# Editing an antibody against a SPOR domain-containing protein

The surface covered by this antibody ran from an extended loop near the target's N-terminus, across the edge of a beta sheet, and onto one face of a helix. The target was a SPOR domain-containing protein from Alphaproteobacteria, and the binder was an Fv, the paired heavy and light variable domains.

Target sequence: MAAPAPARVTRAPIEPPASGYALVVDGQIKTEFKTKDRALKAARDLKTSFPMLQVKIFNAEEKRNEKIELAEA

Starting design: VH: EVQLVESGGGLVQPGGSLRLSCAASGFTVSSYGMHWVRQAPGKGLEWVGALDSDGDEYYNSNLKSRFTISRDTSKNTVYLQMNSLRAEDTAVYYCARSRTPYVPGLIAYWGQGTLVTVSS VL: DIQMTQSPSSLSASVGDRVTITCRASESISMLLSWYQQKPGKAPKLLIYNADYLESGVPSRFSGSGSGTDFTLTISSLQPEDFATYYCKQTLSNSLTFGQGTKVEIK

Predicted complex (target, then binder):
Amino acid sequence: MAAPAPARVTRAPIEPPASGYALVVDGQIKTEFKTKDRALKAARDLKTSFPMLQVKIFNAEEKRNEKIELAEA
Amino acid sequence: EVQLVESGGGLVQPGGSLRLSCAASGFTVSSYGMHWVRQAPGKGLEWVGALDSDGDEYYNSNLKSRFTISRDTSKNTVYLQMNSLRAEDTAVYYCARSRTPYVPGLIAYWGQGTLVTVSS
Amino acid sequence: DIQMTQSPSSLSASVGDRVTITCRASESISMLLSWYQQKPGKAPKLLIYNADYLESGVPSRFSGSGSGTDFTLTISSLQPEDFATYYCKQTLSNSLTFGQGTKVEIK
Repeated sequence: MAAPAPARVTRAPIEPPASGYALVVDGQIKTEFKTKDRALKAARDLKTSFPMLQVKIFNAEEKRNEKIELAEA
Repeated sequence: EVQLVESGGGLVQPGGSLRLSCAASGFTVSSYGMHWVRQAPGKGLEWVGALDSDGDEYYNSNLKSRFTISRDTSKNTVYLQMNSLRAEDTAVYYCARSRTPYVPGLIAYWGQGTLVTVSS
Repeated sequence: DIQMTQSPSSLSASVGDRVTITCRASESISMLLSWYQQKPGKAPKLLIYNADYLESGVPSRFSGSGSGTDFTLTISSLQPEDFATYYCKQTLSNSLTFGQGTKVEIK
């Protein structure tokens, strides 16, 4: 007995987290942190190890990215 | 309630093909990172591949030419197509879901697994 | 691919012992490491993510530490239900990799 196909349900786009800080590497969210200090430490470690990566921290409460740059030598 | 139920495992001859299914409930498969992870008897976990919410496919480099991950959103089901099977592909295959919609690589929910045996 | 190497491969310990398992990445993964527990005949269970964040419902005797390439999972006082195999996994790369596992046996 074949069941009819259900109607396709359109869902809303994936939203970033509502709170906390997401670590974004080359446009992909890799993890989340509860505090900015933890997120910044992780992001700076990555940028130091891989300077060519585009590393950002997304602040969920302000809905804003912060790009991570190394200090000029 | 998040549930993942794998099916389609069984005995298959070397060189054969098999498609595994992962029926999901309690969430929409297209909203999360969906993964396949396998474990040969007595061995460790080996990531097979993933399909993220954007529909991008990622594969273990050692397996990518023979395995394809896909989904059918209307059935809320993820598939693993396995071709040119070899004895070393014998394993329990787990379907898994990311912890949250927005971090696709962080696996947190697992099915019970389905056994694939490749033997003549 | 980023290789994840666990040490030791297996260990035996008594109830109440402090157990330490290490995981080394072939290149820096910052804090993008998770730990999983797998009991015989069952699917893995997430214990720790972001190197040291304890997943909800995981006992506080479990802890994680490390950043970069060297990571540690610690069980402060081993319990009989902690008999299991433990795996680390990196999530920096889009090609995820697990360590080979550490089997913990209770004496």

Every structure and binding outcome here came from computation, and none was measured. Numbering runs sequentially along each chain, without an antibody numbering scheme. Binder residues are marked heavy or light, and unmarked residues belong to the target. Each mutant was built on the best design so far and compared with it.

## 1. Heavy P101N and light L32Y

This pair of edits was predicted to diminish binding and was dropped. Heavy P101, in CDR-H3, had rested on I14, while light L32, in CDR-L1, had nestled against L23, K30 and T31 on the sheet. The mutant could not be placed reliably on the target. Tyrosine may have been too bulky, but losing the rigid proline could also have mattered.

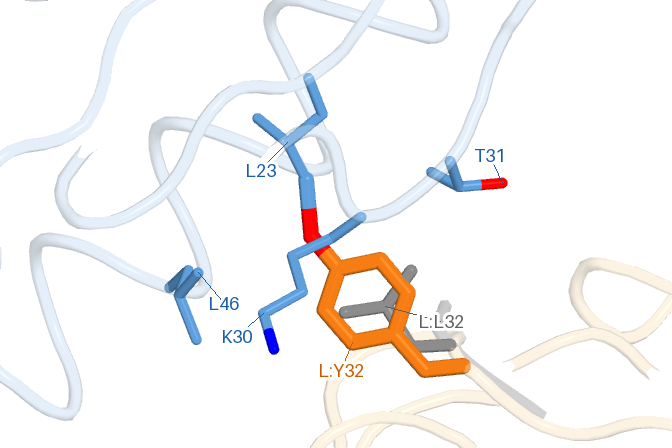
Light L32Y with L23, K30, T31 and L46, showing the old side chain in gray, the new one in orange and target residues in blue. Only one of the repeated predictions is pictured each time, with dashes for its possible hydrogen bonds; the description keeps to bonds found in a majority of the models.

## 2. Heavy D54N and light M31L

Together these edits were predicted to boost binding, and both were kept. In CDR-H2, heavy D54 had lacked a lasting contact, whereas the asparagine lay against R11 and hydrogen-bonded to it through backbone. Light M31 had leaned on R38, while leucine settled on F33 and A42, plausibly a better hydrophobic match. Heavy S53 and heavy P101 left I14, and light Y53 left R38. Neither edit could be credited alone.

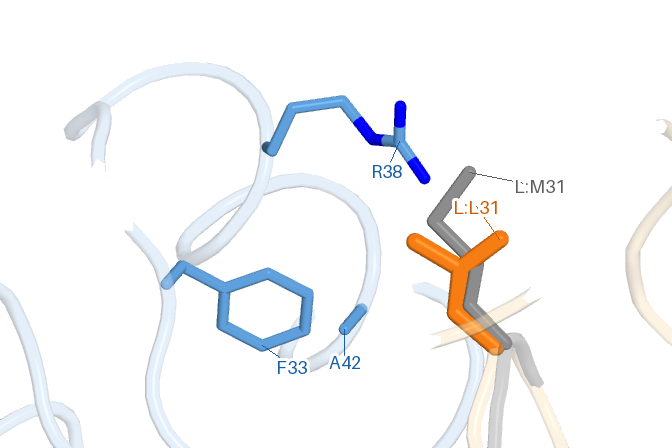
Light M31L with F33, R38 and A42.

## 3. Heavy D52W

Tryptophan here was predicted to be helpful, and the mutant became the best design so far. The aspartate in CDR-H2 had only grazed Q28, but tryptophan hydrogen-bonded to it, suggesting that the longer reach and ring NH suited this glutamine. Light N94 also gained a bond to Q28, and light Y53 moved its hydrogen bond from the backbone of K34 to the side chain.

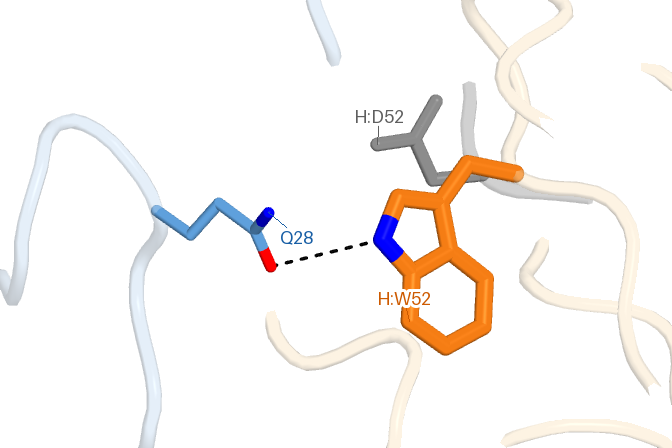
Heavy D52W with Q28.

## 4. Heavy T100S

A boost in binding was predicted for this edit, which was carried forward. The threonine in CDR-H3 had made no stable contact, and serine merely brushed E32. Nearby, heavy V103 gained packing on E32 while heavy Y102 lost a hydrogen bond to it. Removing a methyl group may have let the loop resettle, though the contacts offered no clear explanation.

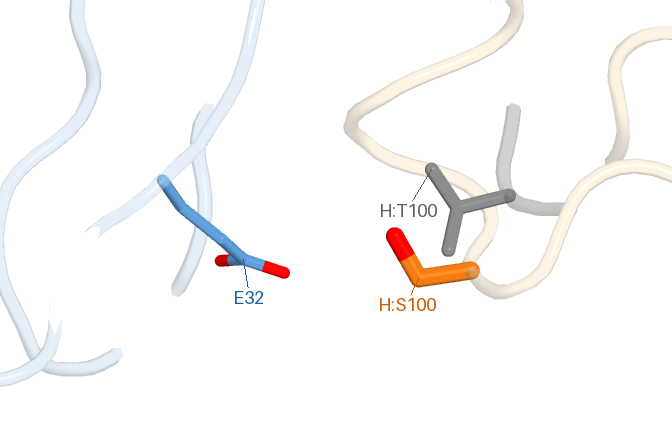
Heavy T100S with E32.

## 5. Light N94Y

This mutant was predicted to bind more weakly and was set aside. Light N94, in CDR-L3, had hydrogen-bonded to K30. Tyrosine instead lay across Q28 and K30 and bonded to the backbone of I29, while light S28 picked up a bond to S49. Despite those additions, a small polar partner seemed to suit the lysine better.

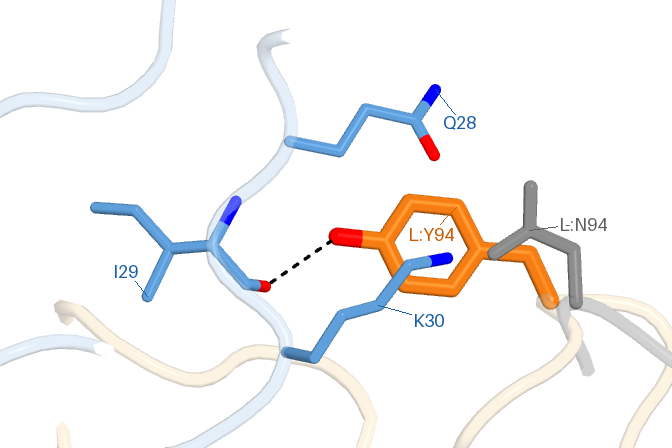
Light N94Y with Q28, I29 and K30.

## 6. Light D52N and light Y53G

These neighboring CDR-L2 edits were predicted to be harmful, so neither stayed. The salt bridge from light D52 to R38 became a hydrogen bond from a neutral amide, and glycine gave up the tyrosine's packing on K34. Light L31 gained contact with K41. The lost charge, the lost ring or a floppier loop could each have contributed.

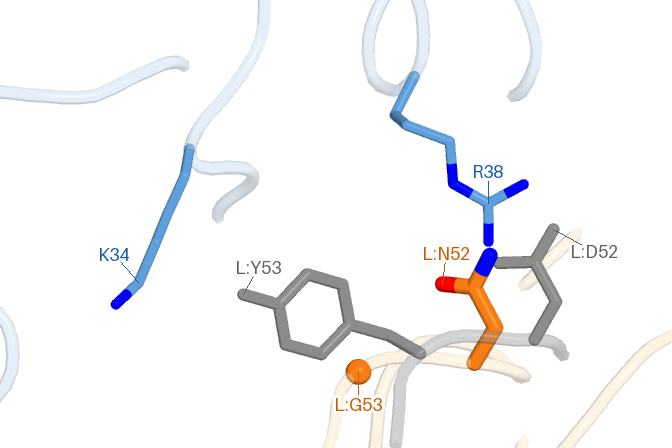
Light D52N and light Y53G with K34 and R38.

## 7. Heavy Y102T

Threonine at this CDR-H3 position was predicted to boost binding and was adopted. The tyrosine had stretched over E15, P16 and P17. Threonine still touched both prolines and also hydrogen-bonded to E32, so its short side chain apparently served the hydrophobic and polar sides of this spot at once. Elsewhere, light L31 reached K41 and light L32 slipped off L23.

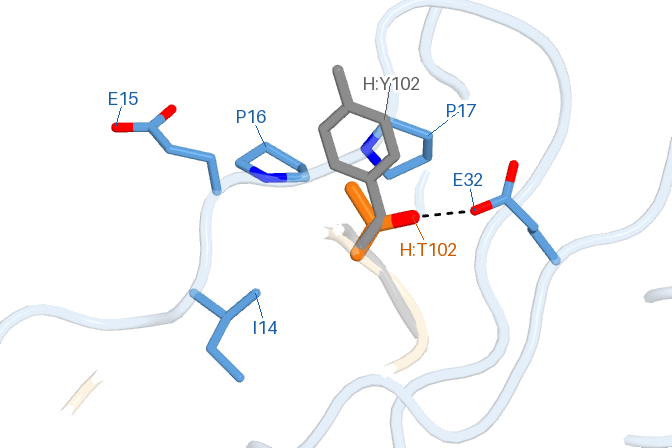
Heavy Y102T with I14, E15, P16, P17 and E32.

## 8. Heavy V103L and light S93L

This combination was predicted to diminish binding sharply and was discarded. Heavy L103 sat on T31 and E32 as valine had, and light L93, like the serine, hardly met K30. Farther away, light S28 and light S30 gained contact with D45, and light L32 with L23, but heavy W52 lost I14, and heavy G55 and heavy D56 lost R11. The larger side chains may have tilted the antibody away from the N-terminal loop.

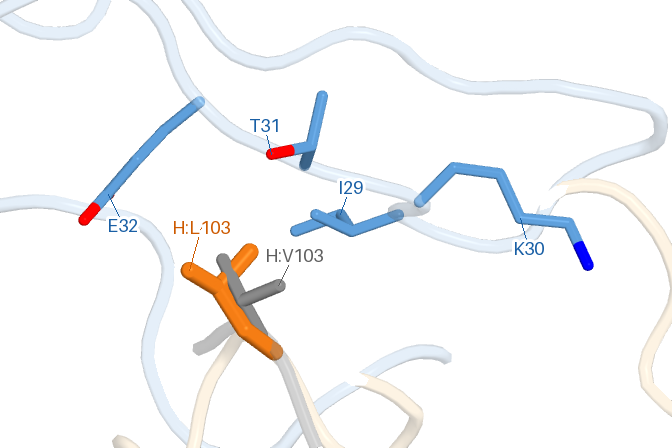
Heavy V103L with I29, K30, T31 and E32.

## 9. Heavy G55Y

The edit was predicted to be harmless but brought no gain, so glycine stayed. Its backbone, in CDR-H2, had hydrogen-bonded to R11, which the tyrosine only skimmed. That bond appeared dispensable, and the ring found little to lie against.

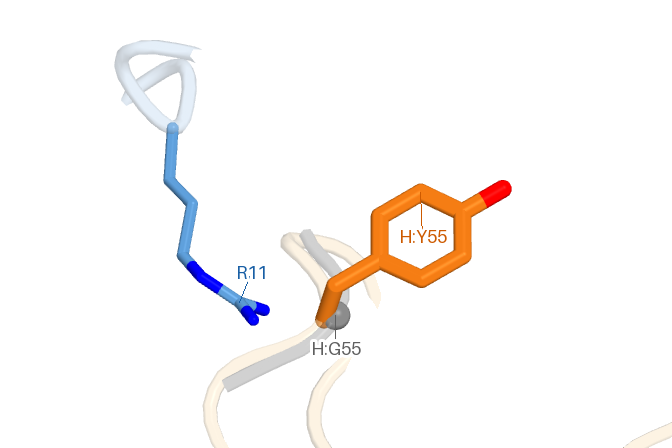
Heavy G55Y with R11.

## 10. Light L32E

Glutamate here was predicted to be very harmful and was rejected. Leucine had fitted against K30 and T31, and without it no dependable arrangement of the complex emerged. An acid beside a lysine might look attractive, but much of lysine's side chain is hydrocarbon. This site probably needed nonpolar packing and penalized a buried charge.

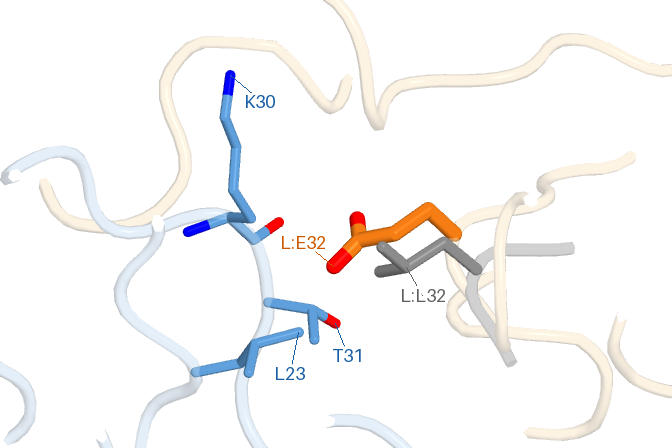
Light L32E with L23, K30 and T31.

## 11. Light L31V

Predicted binding was essentially unchanged by this edit, and leucine was retained. It had by then spanned F33, R38, K41 and A42, whereas the shorter valine reached only F33. Light L32 regained L23, while heavy G55 lost its bond to R11 and light N50 its packing on F33. Hydrophobic contact with F33 may have been all this position needed.

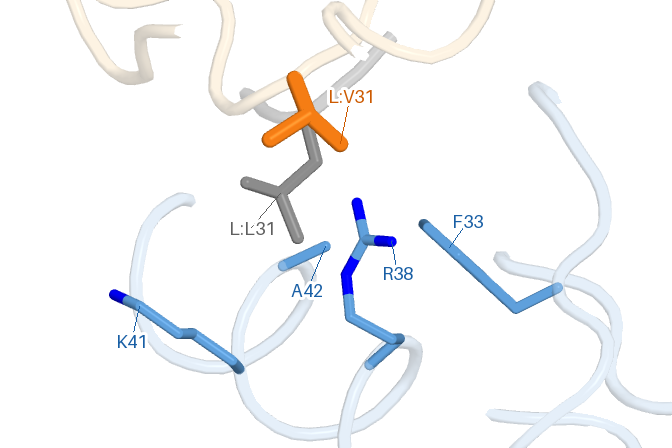
Light L31V with F33, R38, K41 and A42.

## 12. Heavy D56R and light I29V

The two edits were jointly predicted to be helpful and entered the best design so far. Arginine gave up the salt bridge from heavy D56 to R11 and found no steady partner. Neither residue at light position 29 held a contact. Heavy G55 also lost R11, but heavy N54 formed a backbone-to-backbone hydrogen bond with A12, and heavy T102 gained a bond to the E15 backbone and packing on I29. Any benefit was presumably indirect.

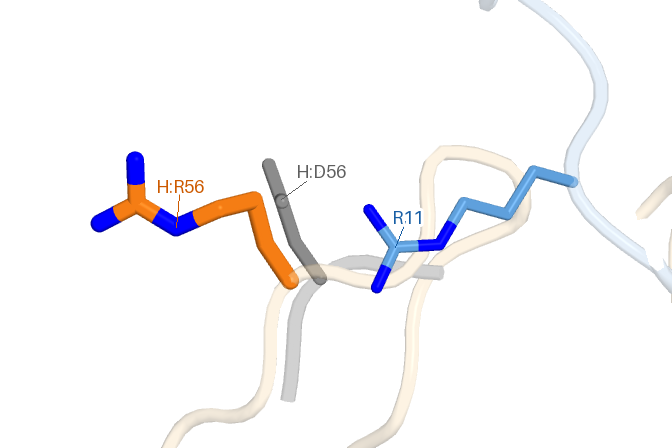
Heavy D56R with R11.

## 13. Light Y53H

Histidine was predicted to be harmless, though no improvement, and was not taken up. Tyrosine had packed against K34 and bonded to its backbone, while the smaller ring made only glancing contact. This hinted that a close hold on K34 was optional, and that the earlier light D52N and light Y53G mutant had suffered for another reason.

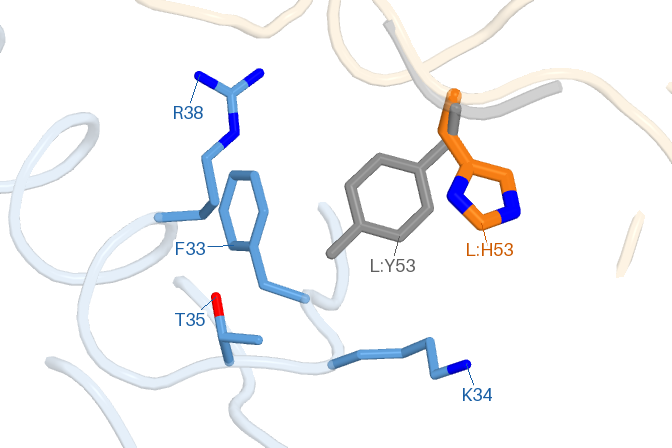
Light Y53H with F33, K34, T35 and R38.

## 14. Light L32W and light N50R

A steep fall in binding was predicted for this pair, and it went no further. Light L32 had lain against L23, K30 and T31. Light N50, in CDR-L2, had packed on T31 and F33, with hydrogen bonds to T31, the E32 backbone and, through backbone, R38. The mutant had no trustworthy modelled position on the target. Either large replacement could have crowded the sheet, and arginine may also have been repelled by R38.

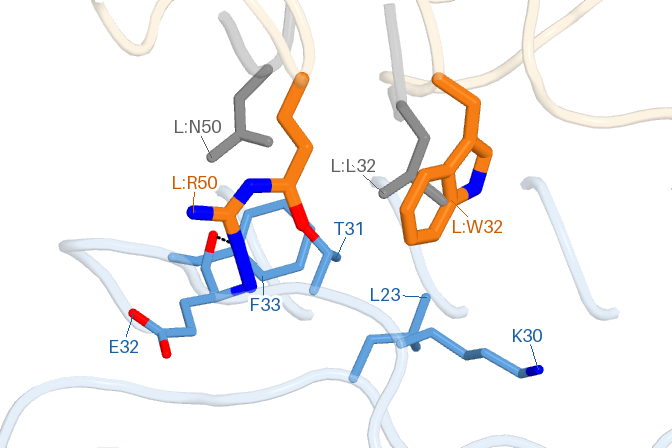
Light N50R and light L32W with L23, K30, T31, E32 and F33.

## 15. Heavy S53T and heavy V103L

These edits were predicted to diminish binding and were left behind. Heavy S53 had hugged A12, bonding to its backbone through both main chain and hydroxyl, but threonine touched I14 instead. Leucine again kept valine's contacts with T31 and E32. Heavy N54 lost its bond to A12, and heavy T102 lost E15 and I29. Extra bulk may have disturbed the fit, though heavy V103L was never tested alone.

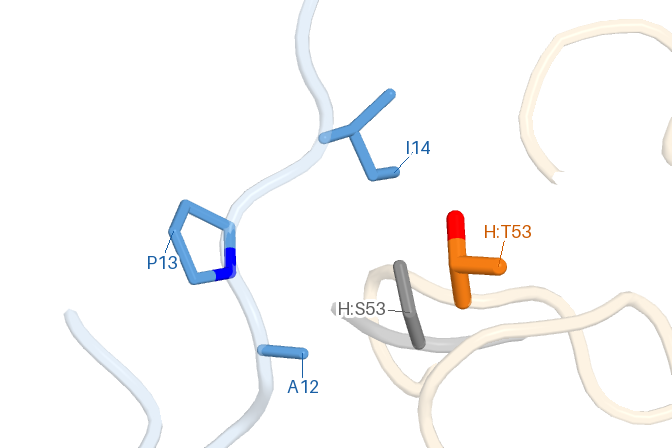
Heavy S53T with A12, P13 and I14.

## 16. Heavy G33S

This CDR-H1 edit was predicted to make little difference and was not kept. Neither glycine nor serine engaged the target steadily. Heavy N54 again lost its bond to A12, and heavy T102 lost E15 and I29, so those contacts by themselves probably did not explain the earlier outcomes in which they came and went.

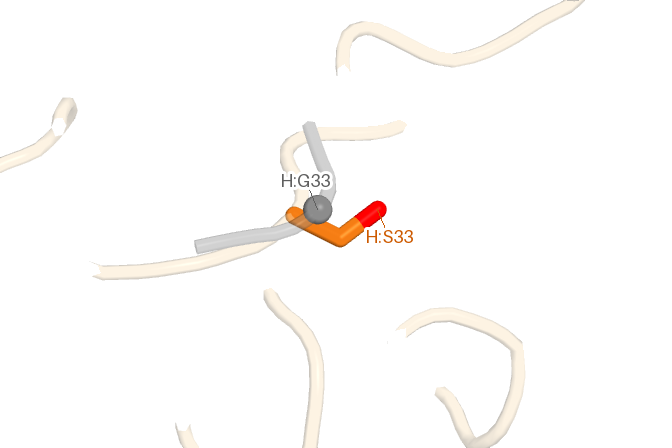
Heavy G33S, with no target residue near enough to draw.

## The best design and what the target favored

The best design overall was mutant 12, carrying heavy D52W, D54N, D56R, T100S and Y102T with light I29V and M31L. It was predicted to bind far better than the start, with a confidently modelled interface.

Final design: VH: EVQLVESGGGLVQPGGSLRLSCAASGFTVSSYGMHWVRQAPGKGLEWVGALWSNGREYYNSNLKSRFTISRDTSKNTVYLQMNSLRAEDTAVYYCARSRSPTVPGLIAYWGQGTLVTVSS VL: DIQMTQSPSSLSASVGDRVTITCRASESVSLLLSWYQQKPGKAPKLLIYNADYLESGVPSRFSGSGSGTDFTLTISSLQPEDFATYYCKQTLSNSLTFGQGTKVEIK

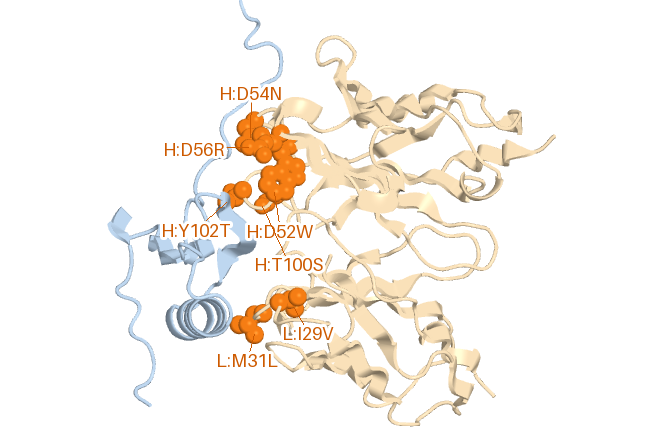
The whole final complex, with the target in pale blue, the binder in pale orange and side chains that differ from the start as orange spheres.

Along the sheet, the predictions favored compact side chains: leucine at light 32 against L23, K30 and T31, asparagine at light 50 and light 94 for hydrogen bonds, and valine at heavy 103. Beside F33, light 31 accepted leucine or valine. On the helix, they were consistent with keeping an acid at light 52 opposite R38.

Toward the N-terminal loop, they favored small polar residues, with threonine at heavy 102 bridging the prolines and E32, serine at heavy 100, and serine and asparagine at heavy 53 and 54 along A12. Tryptophan was preferred to aspartate at heavy 52, although its bond to Q28 did not persist in the final model. A salt bridge to R11 appeared unnecessary.

The predictions argued against an acid at light 32 and tyrosine at light 94. Less certainly, because these edits came in pairs, they discouraged aromatic rings at light 32, arginine at light 50 and leucine at heavy 103.